User: The target is the phosphate regulon transcriptional regulatory protein PhoB (SphR).

Target sequence: MKKLGKTILIIEDEKPLLELLSSKLQFEGFDTTLADNGKDALQIALEKHPDLILLDIIIPQMDGITMLKQLRKDEWGQSVPVIVLTNLSSGETVVAAEESGVRDFLTKTDWKVSELVDKIKNALNIRTEDELAV

Starting minibinder: GKEFFEYELPGVKEKDVKKETKKALKEALKKVGASAELGEPEGKPSMYSFKAKKITNPDIEAVNVLVQKTKKGYQVVIEVVFKPQ

The predicted pose of the binder on its target:
Amino acid sequence: MKKLGKTILIIEDEKPLLELLSSKLQFEGFDTTLADNGKDALQIALEKHPDLILLDIIIPQMDGITMLKQLRKDEWGQSVPVIVLTNLSSGETVVAAEESGVRDFLTKTDWKVSELVDKIKNALNIRTEDELAV
Amino acid sequence: GKEFFEYELPGVKEKDVKKETKKALKEALKKVGASAELGEPEGKPSMYSFKAKKITNPDIEAVNVLVQKTKKGYQVVIEVVFKPQ
């Protein structure tokens, strides 16, 4: 059984996607922590210090950009890897995410689950299956 | 344990997506020695899931199907959850 010793905070309010992402990442050996709004997400991040945050910008109570900006004000939160996965990528939203130091910005309509897993592993310096092949 | 199967449905229109999802499910479950029926969808037209029912393989605990609209058509992700040994 592969255990990676890393925890991913998944911030997503669409239940089918949240459940799939959690199940897939757990299968890959990650622990997962879930939030479906920005206020809870920020609190969980600052309390639990996950190794990576997967963030949907369009979420209730506190939008993902506001959450990200608040996160980056915290000493621990300044450097935690953040990958954005969202349906919307207006120019203003993309700029705001880039200014807050996100690792990657992905649209939900142009990605595969396996590619997201690879990006998470890369952000955490974990070798992928392709890199392990000899 | 789990198995994941990913299928792209390029050019598939909304009216045909359920039929194509059933084909993907049949193909995926053949690889694990099973058949099943889709249950009721949950979610939005752009992204929804099914829990399969009438799963014929007793070693399988659940089969979950996610359907997501993409720029090129649809994507289907099928998760097969096996019972613990």
């Amino acid at each position: 059984m592969k255990k990676l010793g890393k925890t991913i905070l998944i911030i997503e309010d669409e239940k089918p996607l949240l459940e799939l992402l959690s199940s897939k990442l757990q299968f890959e050996g990650f622990d997962t922590t879930l939030a479906d709004n920005g206020k809870d997400a920020l609190q969980i991040a600052l309390e639990k210090h996950p190794d990576l945050i997967l963030l949907d910008i369009i979420i209730p109570q506190m939008d993902g950009i506001t959450m990200l900006k608040q996160l980056r004000k915290d000493e621990w939160g300044q450097s935690v890897p953040v990958i954005v996965l969202t349906n919307l990528s207006s120019g203003e939203t993309v700029v705001a995410a880039e200014e807050s130091g996100v690792r990657d910005f992905l649209t939900k309509t142009d990605w595969k689950v396996s590619e997201l897993v690879d990006k998470i592993k890369n952000a955490l310096n974990i070798r992928t299956e392709d890199e392990l092949a000899v | 344990g789990k198995e994941f199967f990913e299928y792209e449905l390029p050019g598939v229109k909304e009216k045909d997506v359920k039929k194509e999802t059933k084909k993907a499910l049949k193909e995926a479950l053949k690889k694990v020695g099973a058949s099943a029926e889709l249950g009721e969808p949950e979610g939005k037209p752009s992204m929804y899931s099914f829990k399969a029912k009438k799963i014929t393989n007793p070693d399988i605990e659940a089969v979950n199907v996610l359907v997501q609209k993409t720029k090129k058509g649809y994507q289907v992700v099928i998760e097969v959850v096996f019972k613990p040994q």

Advisor: All structures and effects on binding here are a model's predictions, untested by experiment.

User: What do E6L, E8M and V77S do to the binder?

Advisor: The variant ranks far lower, with no reliable binding pose. In the starting design, E6 hydrogen-bonds to the backbone of target S114, E8 forms a salt bridge with target K112, and V77 rests against target L20 and V113. Losing both acids and a nonpolar contact could each do harm. The start remains the working design.

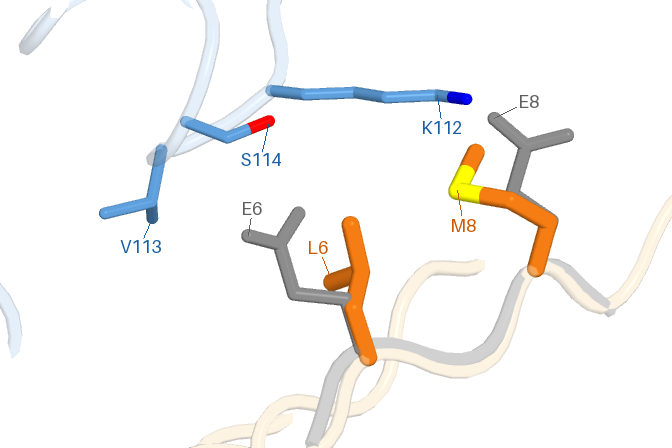
E6L and E8M, overlaid on the earlier pose near target K112, V113 and S114, with old side chains gray, new ones orange and target residues blue. Here and below, any dashes link polar atoms that lie close in one sampled model; some don't hold up in repeat predictions, and the text doesn't count them.

User: What about L66Y with P84E?

Advisor: This ranks far higher and becomes the working design. Y66, on the binder's third strand, covers target P16 and L20 as leucine did, perhaps more fully with its broad ring. Loop position 84 has no lasting target contact either way. Binder M47 trades target E14 for P16, while E6 loses its bond to target S114 and K44 its salt bridge to target E14. Tyrosine is the likelier contributor, but is not isolated.

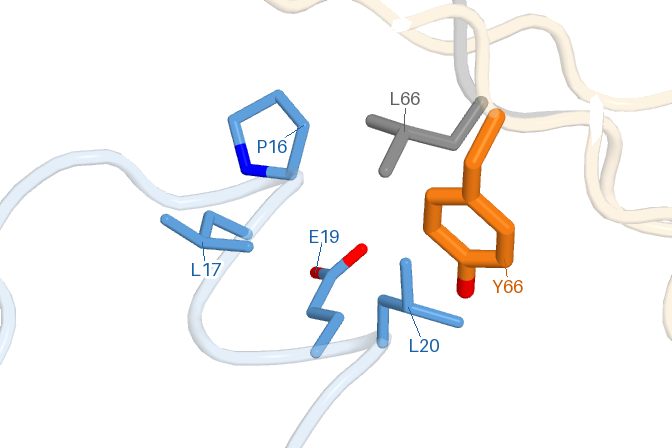
L66Y beside target P16, L17, E19 and L20.

User: And K2L, F4T and Q68T?

Advisor: They rank far lower, and the complex becomes uncertain. Binder K2 and F4 lie along the target helix, K2 bonding to S23 and touching F27, and F4 contacting S23, K24 and F27. Binder Q68 hydrogen-bonds to target W111 and the K108 backbone. Leucine cannot keep lysine's side-chain bond, and the short threonines probably lack reach.

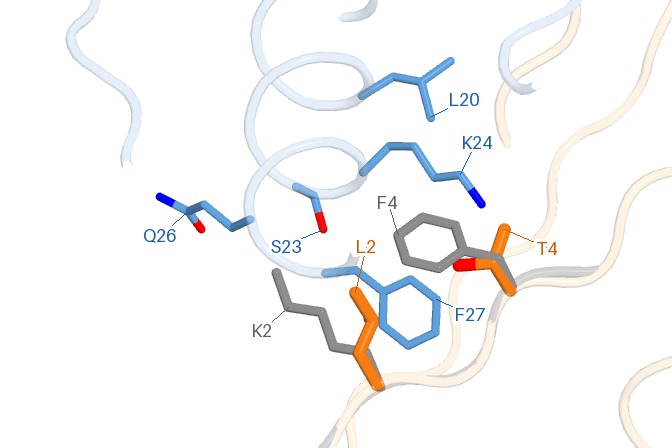
K2L and F4T, overlaid on the earlier pose near target S23, K24 and F27.

User: How do K2M, F4D and Q68Y fare at those positions?

Advisor: The variant also ranks far lower, without a dependable pose. Aspartate puts a charge where the binder's ring met target F27, a plausible penalty, though the other mutations also replace hydrogen-bonding side chains.

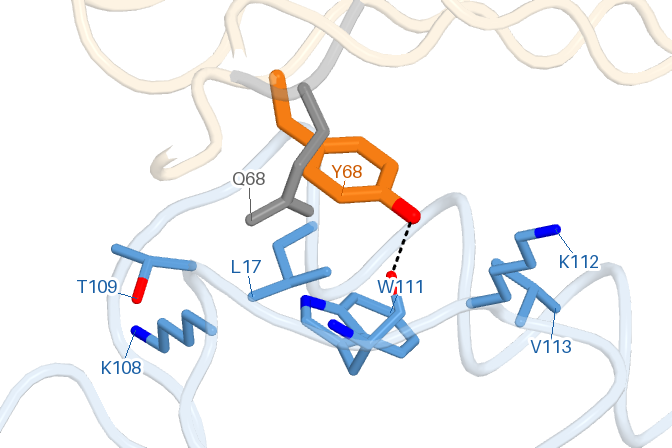
Q68Y near target L17, K108 and W111.

User: What happens with E6W and Y66V?

Advisor: The design ranks far lower and has no trustworthy placement. Tryptophan may crowd the spot where binder E6 touches target V113, and valine may be too small to cover target P16 and L20.

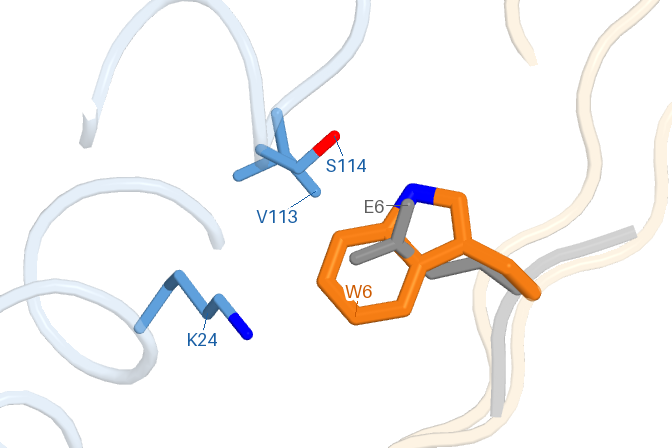
E6W, overlaid on the earlier pose near target K24, V113 and S114.

User: How about E6Q, E42K and E79D?

Advisor: Together they rank far lower, leaving the pose unresolved. Binder E79, on the fourth strand, hydrogen-bonds to target S23, and the shorter aspartate may not reach. E6 also loses its charge beside target V113, and E42, which only grazes target P16, has its charge reversed.

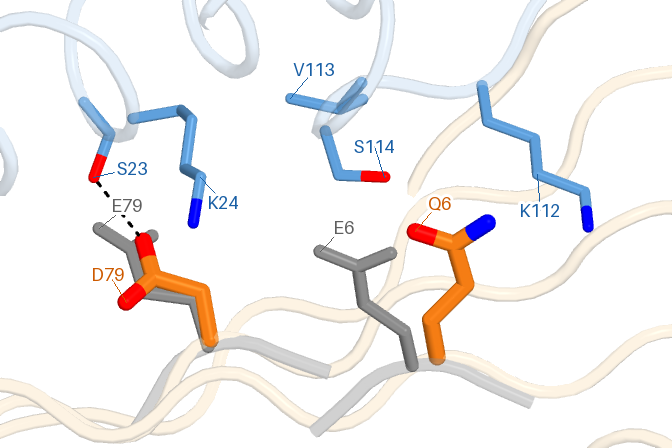
E6Q and E79D near target S23, K24 and V113.

User: What do K2P and K69P do?

Advisor: This pair ranks far lower. Binder P2 still meets target F27 but loses the bond to target S23, while position 69 brushes target T109 as before. Proline lacks a backbone NH, so it may also disturb both strands.

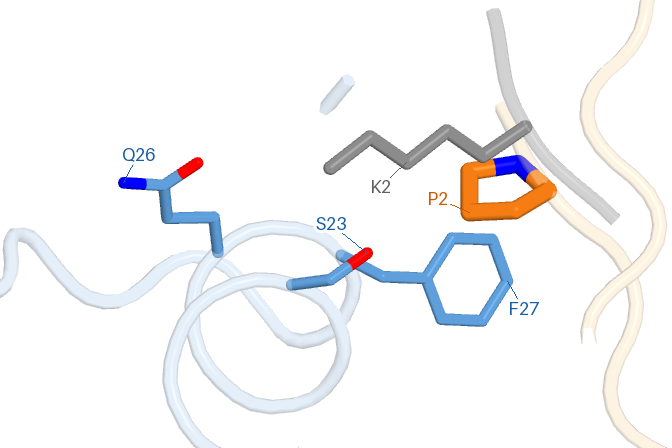
K2P beside target S23, Q26 and F27.

User: And E42S with K69R?

Advisor: The ranking is about level, so the working design stays. Before and after, binder position 42 only skims target P16, and 69 only skims target T109. Such marginal contacts seem to tolerate these polar swaps.

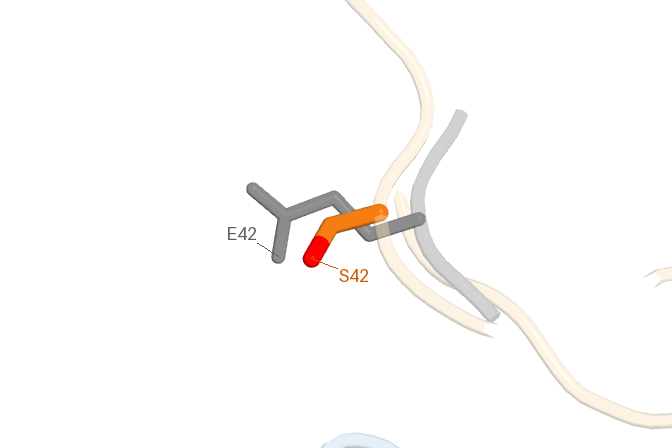
E42S, with no target residue close enough to draw.

User: What about Y66K, K69Y and E79H?

Advisor: That variant ranks far lower, with no convincing pose. Lysine brings charge to the target's nonpolar P16 and L20, and histidine may not reproduce binder E79's bond to target S23. Position 69 had little contact to lose.

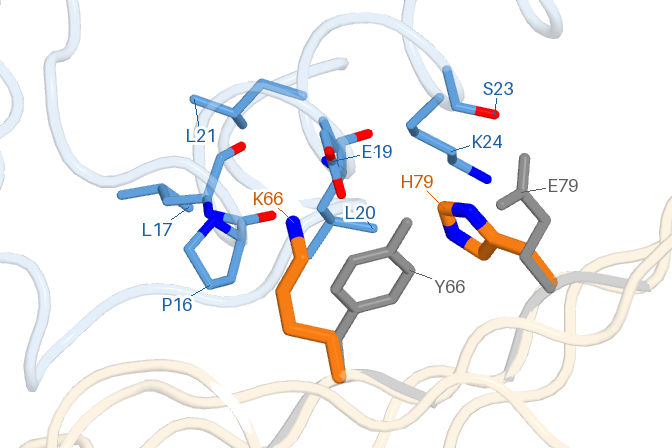
Y66K and E79H, overlaid on the earlier pose near target P16, L20 and S23.

User: How does E42L with Y66D fare?

Advisor: It ranks far lower, and the binder's placement is again uncertain. Since binder position 42 is peripheral, suspicion falls on aspartate, which is short, charged and poorly suited to covering target P16 and L20.

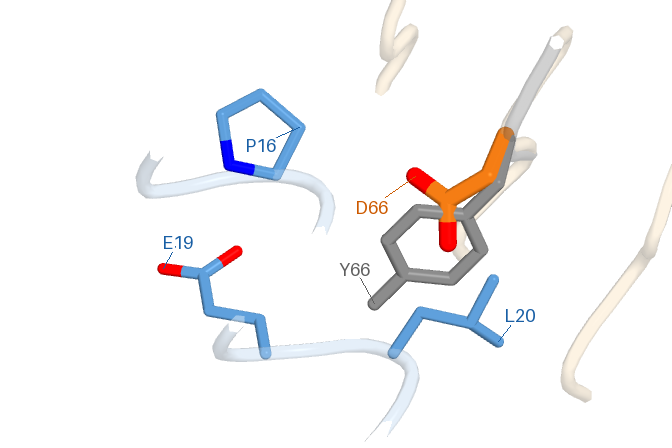
Y66D, overlaid on the earlier pose near target P16, E19 and L20.

User: What comes of F4L, K69R and K71T?

Advisor: They rank about the same and are not kept. Binder L4 holds target K24 and F27 but loses S23, T71 replaces a salt bridge to target D110 with a hydrogen bond, and R69 stays marginal. Binder K2 shifts its bond from target S23 to Q26, K44 regains target E14, and M47 reaches target L20. Leucine seems adequate here, though those gains could mask a cost.

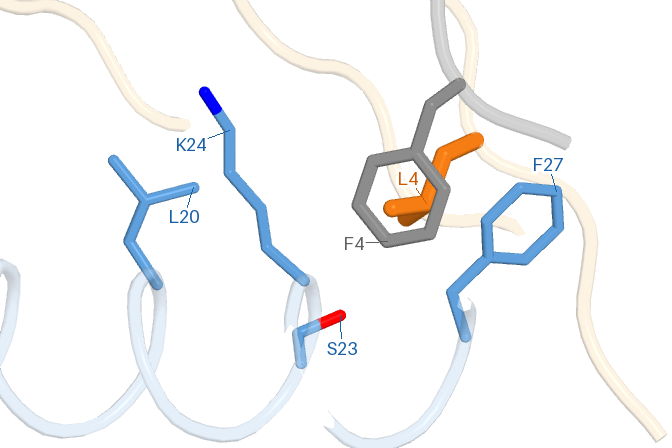
F4L beside target L20, S23, K24 and F27.

User: And M47S, Y48H and Q68F?

Advisor: This variant ranks higher and is the new working design. Binder F68 gives up glutamine's bonds to target K108 and W111 and settles against target P16, L17 and L20. S47 leaves target P16 and L17 to hydrogen-bond with E14, while position 48 still only grazes target P16. The ring appears to take over methionine's nonpolar role, though no mutation can be credited alone.

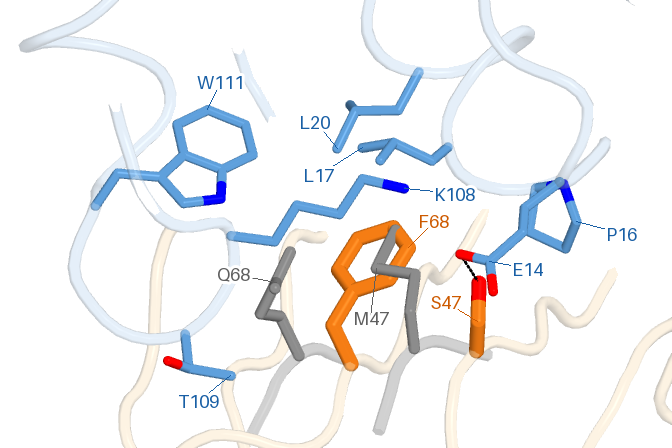
Q68F and M47S near target E14, P16, L17 and L20.

User: What do K51S and E79L do?

Advisor: They rank far lower. Binder position 51 has no persistent target contact either way, but L79 cannot form glutamate's hydrogen bond and hardly meets target S23. Binder K2 loses its bond to that serine too, which suggests this polar site matters.

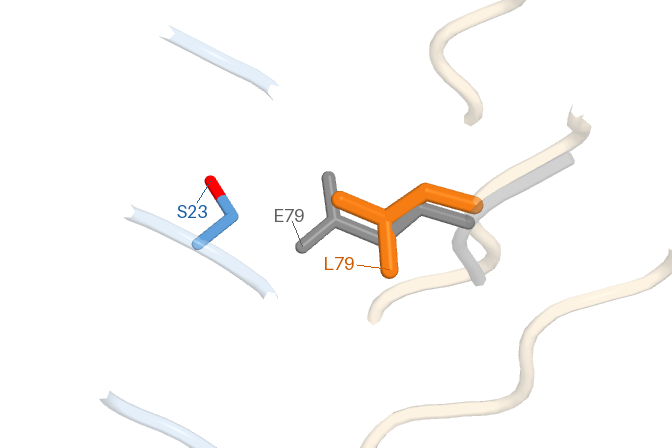
E79L beside target S23.

User: How about T21V and A24L?

Advisor: The pair ranks higher and joins the working design. Both lie in the binder's first helix, with no regular target contact before or after. Binder Q75 gains a hydrogen bond to the backbone of target V113. Better packing within the binder might be responsible, but the contacts do not settle it.

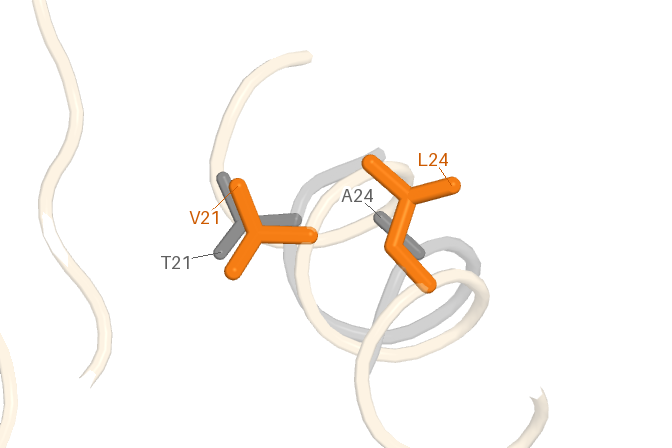
T21V and A24L, with no target residue near enough to show.

User: What happens with F4L, F68W and E79I?

Advisor: The result ranks far lower and lacks a reliable pose. F4L was tolerated in another combination, which points toward the others. Tryptophan may be too bulky against target P16, L17 and L20, and isoleucine cannot keep the bond to target S23.

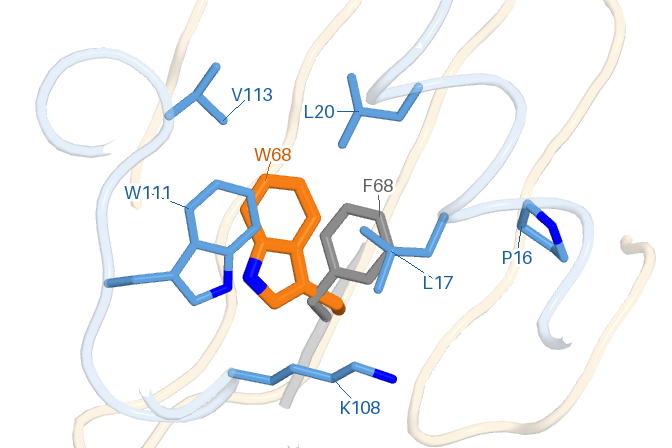
F68W near target P16, L17, L20 and W111.

User: And F4M with F68R?

Advisor: This ranks lower and is dropped. Binder M4 preserves the contacts with target S23, K24 and F27, but R68 leaves the nonpolar patch to bond with the backbone of target K108 and W111. Binder Y66 loses target P16 and Q75 its bond to target W111, while E6 gains a salt bridge with target K24. The new polar contacts apparently do not repay the lost nonpolar cover.

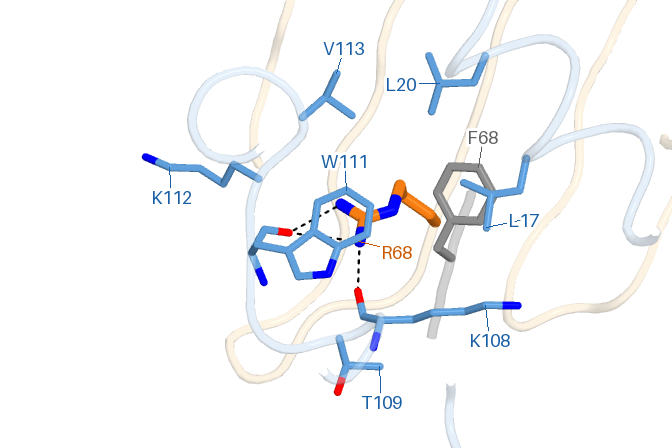
F68R near target L17, L20, K108 and W111.

User: Which design is best overall, and what does this target want?

Advisor: The best carries T21V, A24L, M47S, Y48H, L66Y, Q68F and P84E. It ranks far higher than the start, with a confidently predicted interface.

Final sequence: GKEFFEYELPGVKEKDVKKEVKKLLKEALKKVGASAELGEPEGKPSSHSFKAKKITNPDIEAVNVYVFKTKKGYQVVIEVVFKEQ

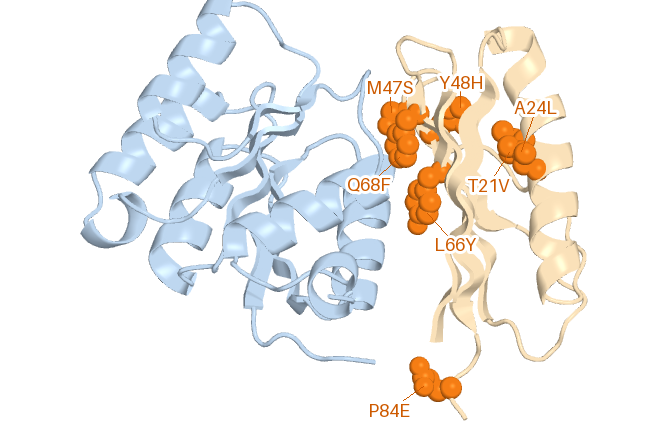
The final complex, with the target pale blue, the binder pale orange and side chains that differ from the start as orange spheres.

The predictions favor covering target P16, L17 and L20 with tyrosine at binder position 66 and phenylalanine at 68, flanked by S49 and V77. They also favor a sizeable nonpolar side chain at 4 against target K24 and F27, and K2 and E79 bonding to target S23. At the edges, binder E8, E42 and K71 pair with target K112, K15 and D110, though the last two pairings seem less essential, and Q75 bonds to the backbone of target W111 and V113.

With the caution that mutations came in groups, the predictions argue against small or charged residues at 66, arginine or tryptophan at 68, small polar residues at 4, strand prolines, and replacing E6 or E79.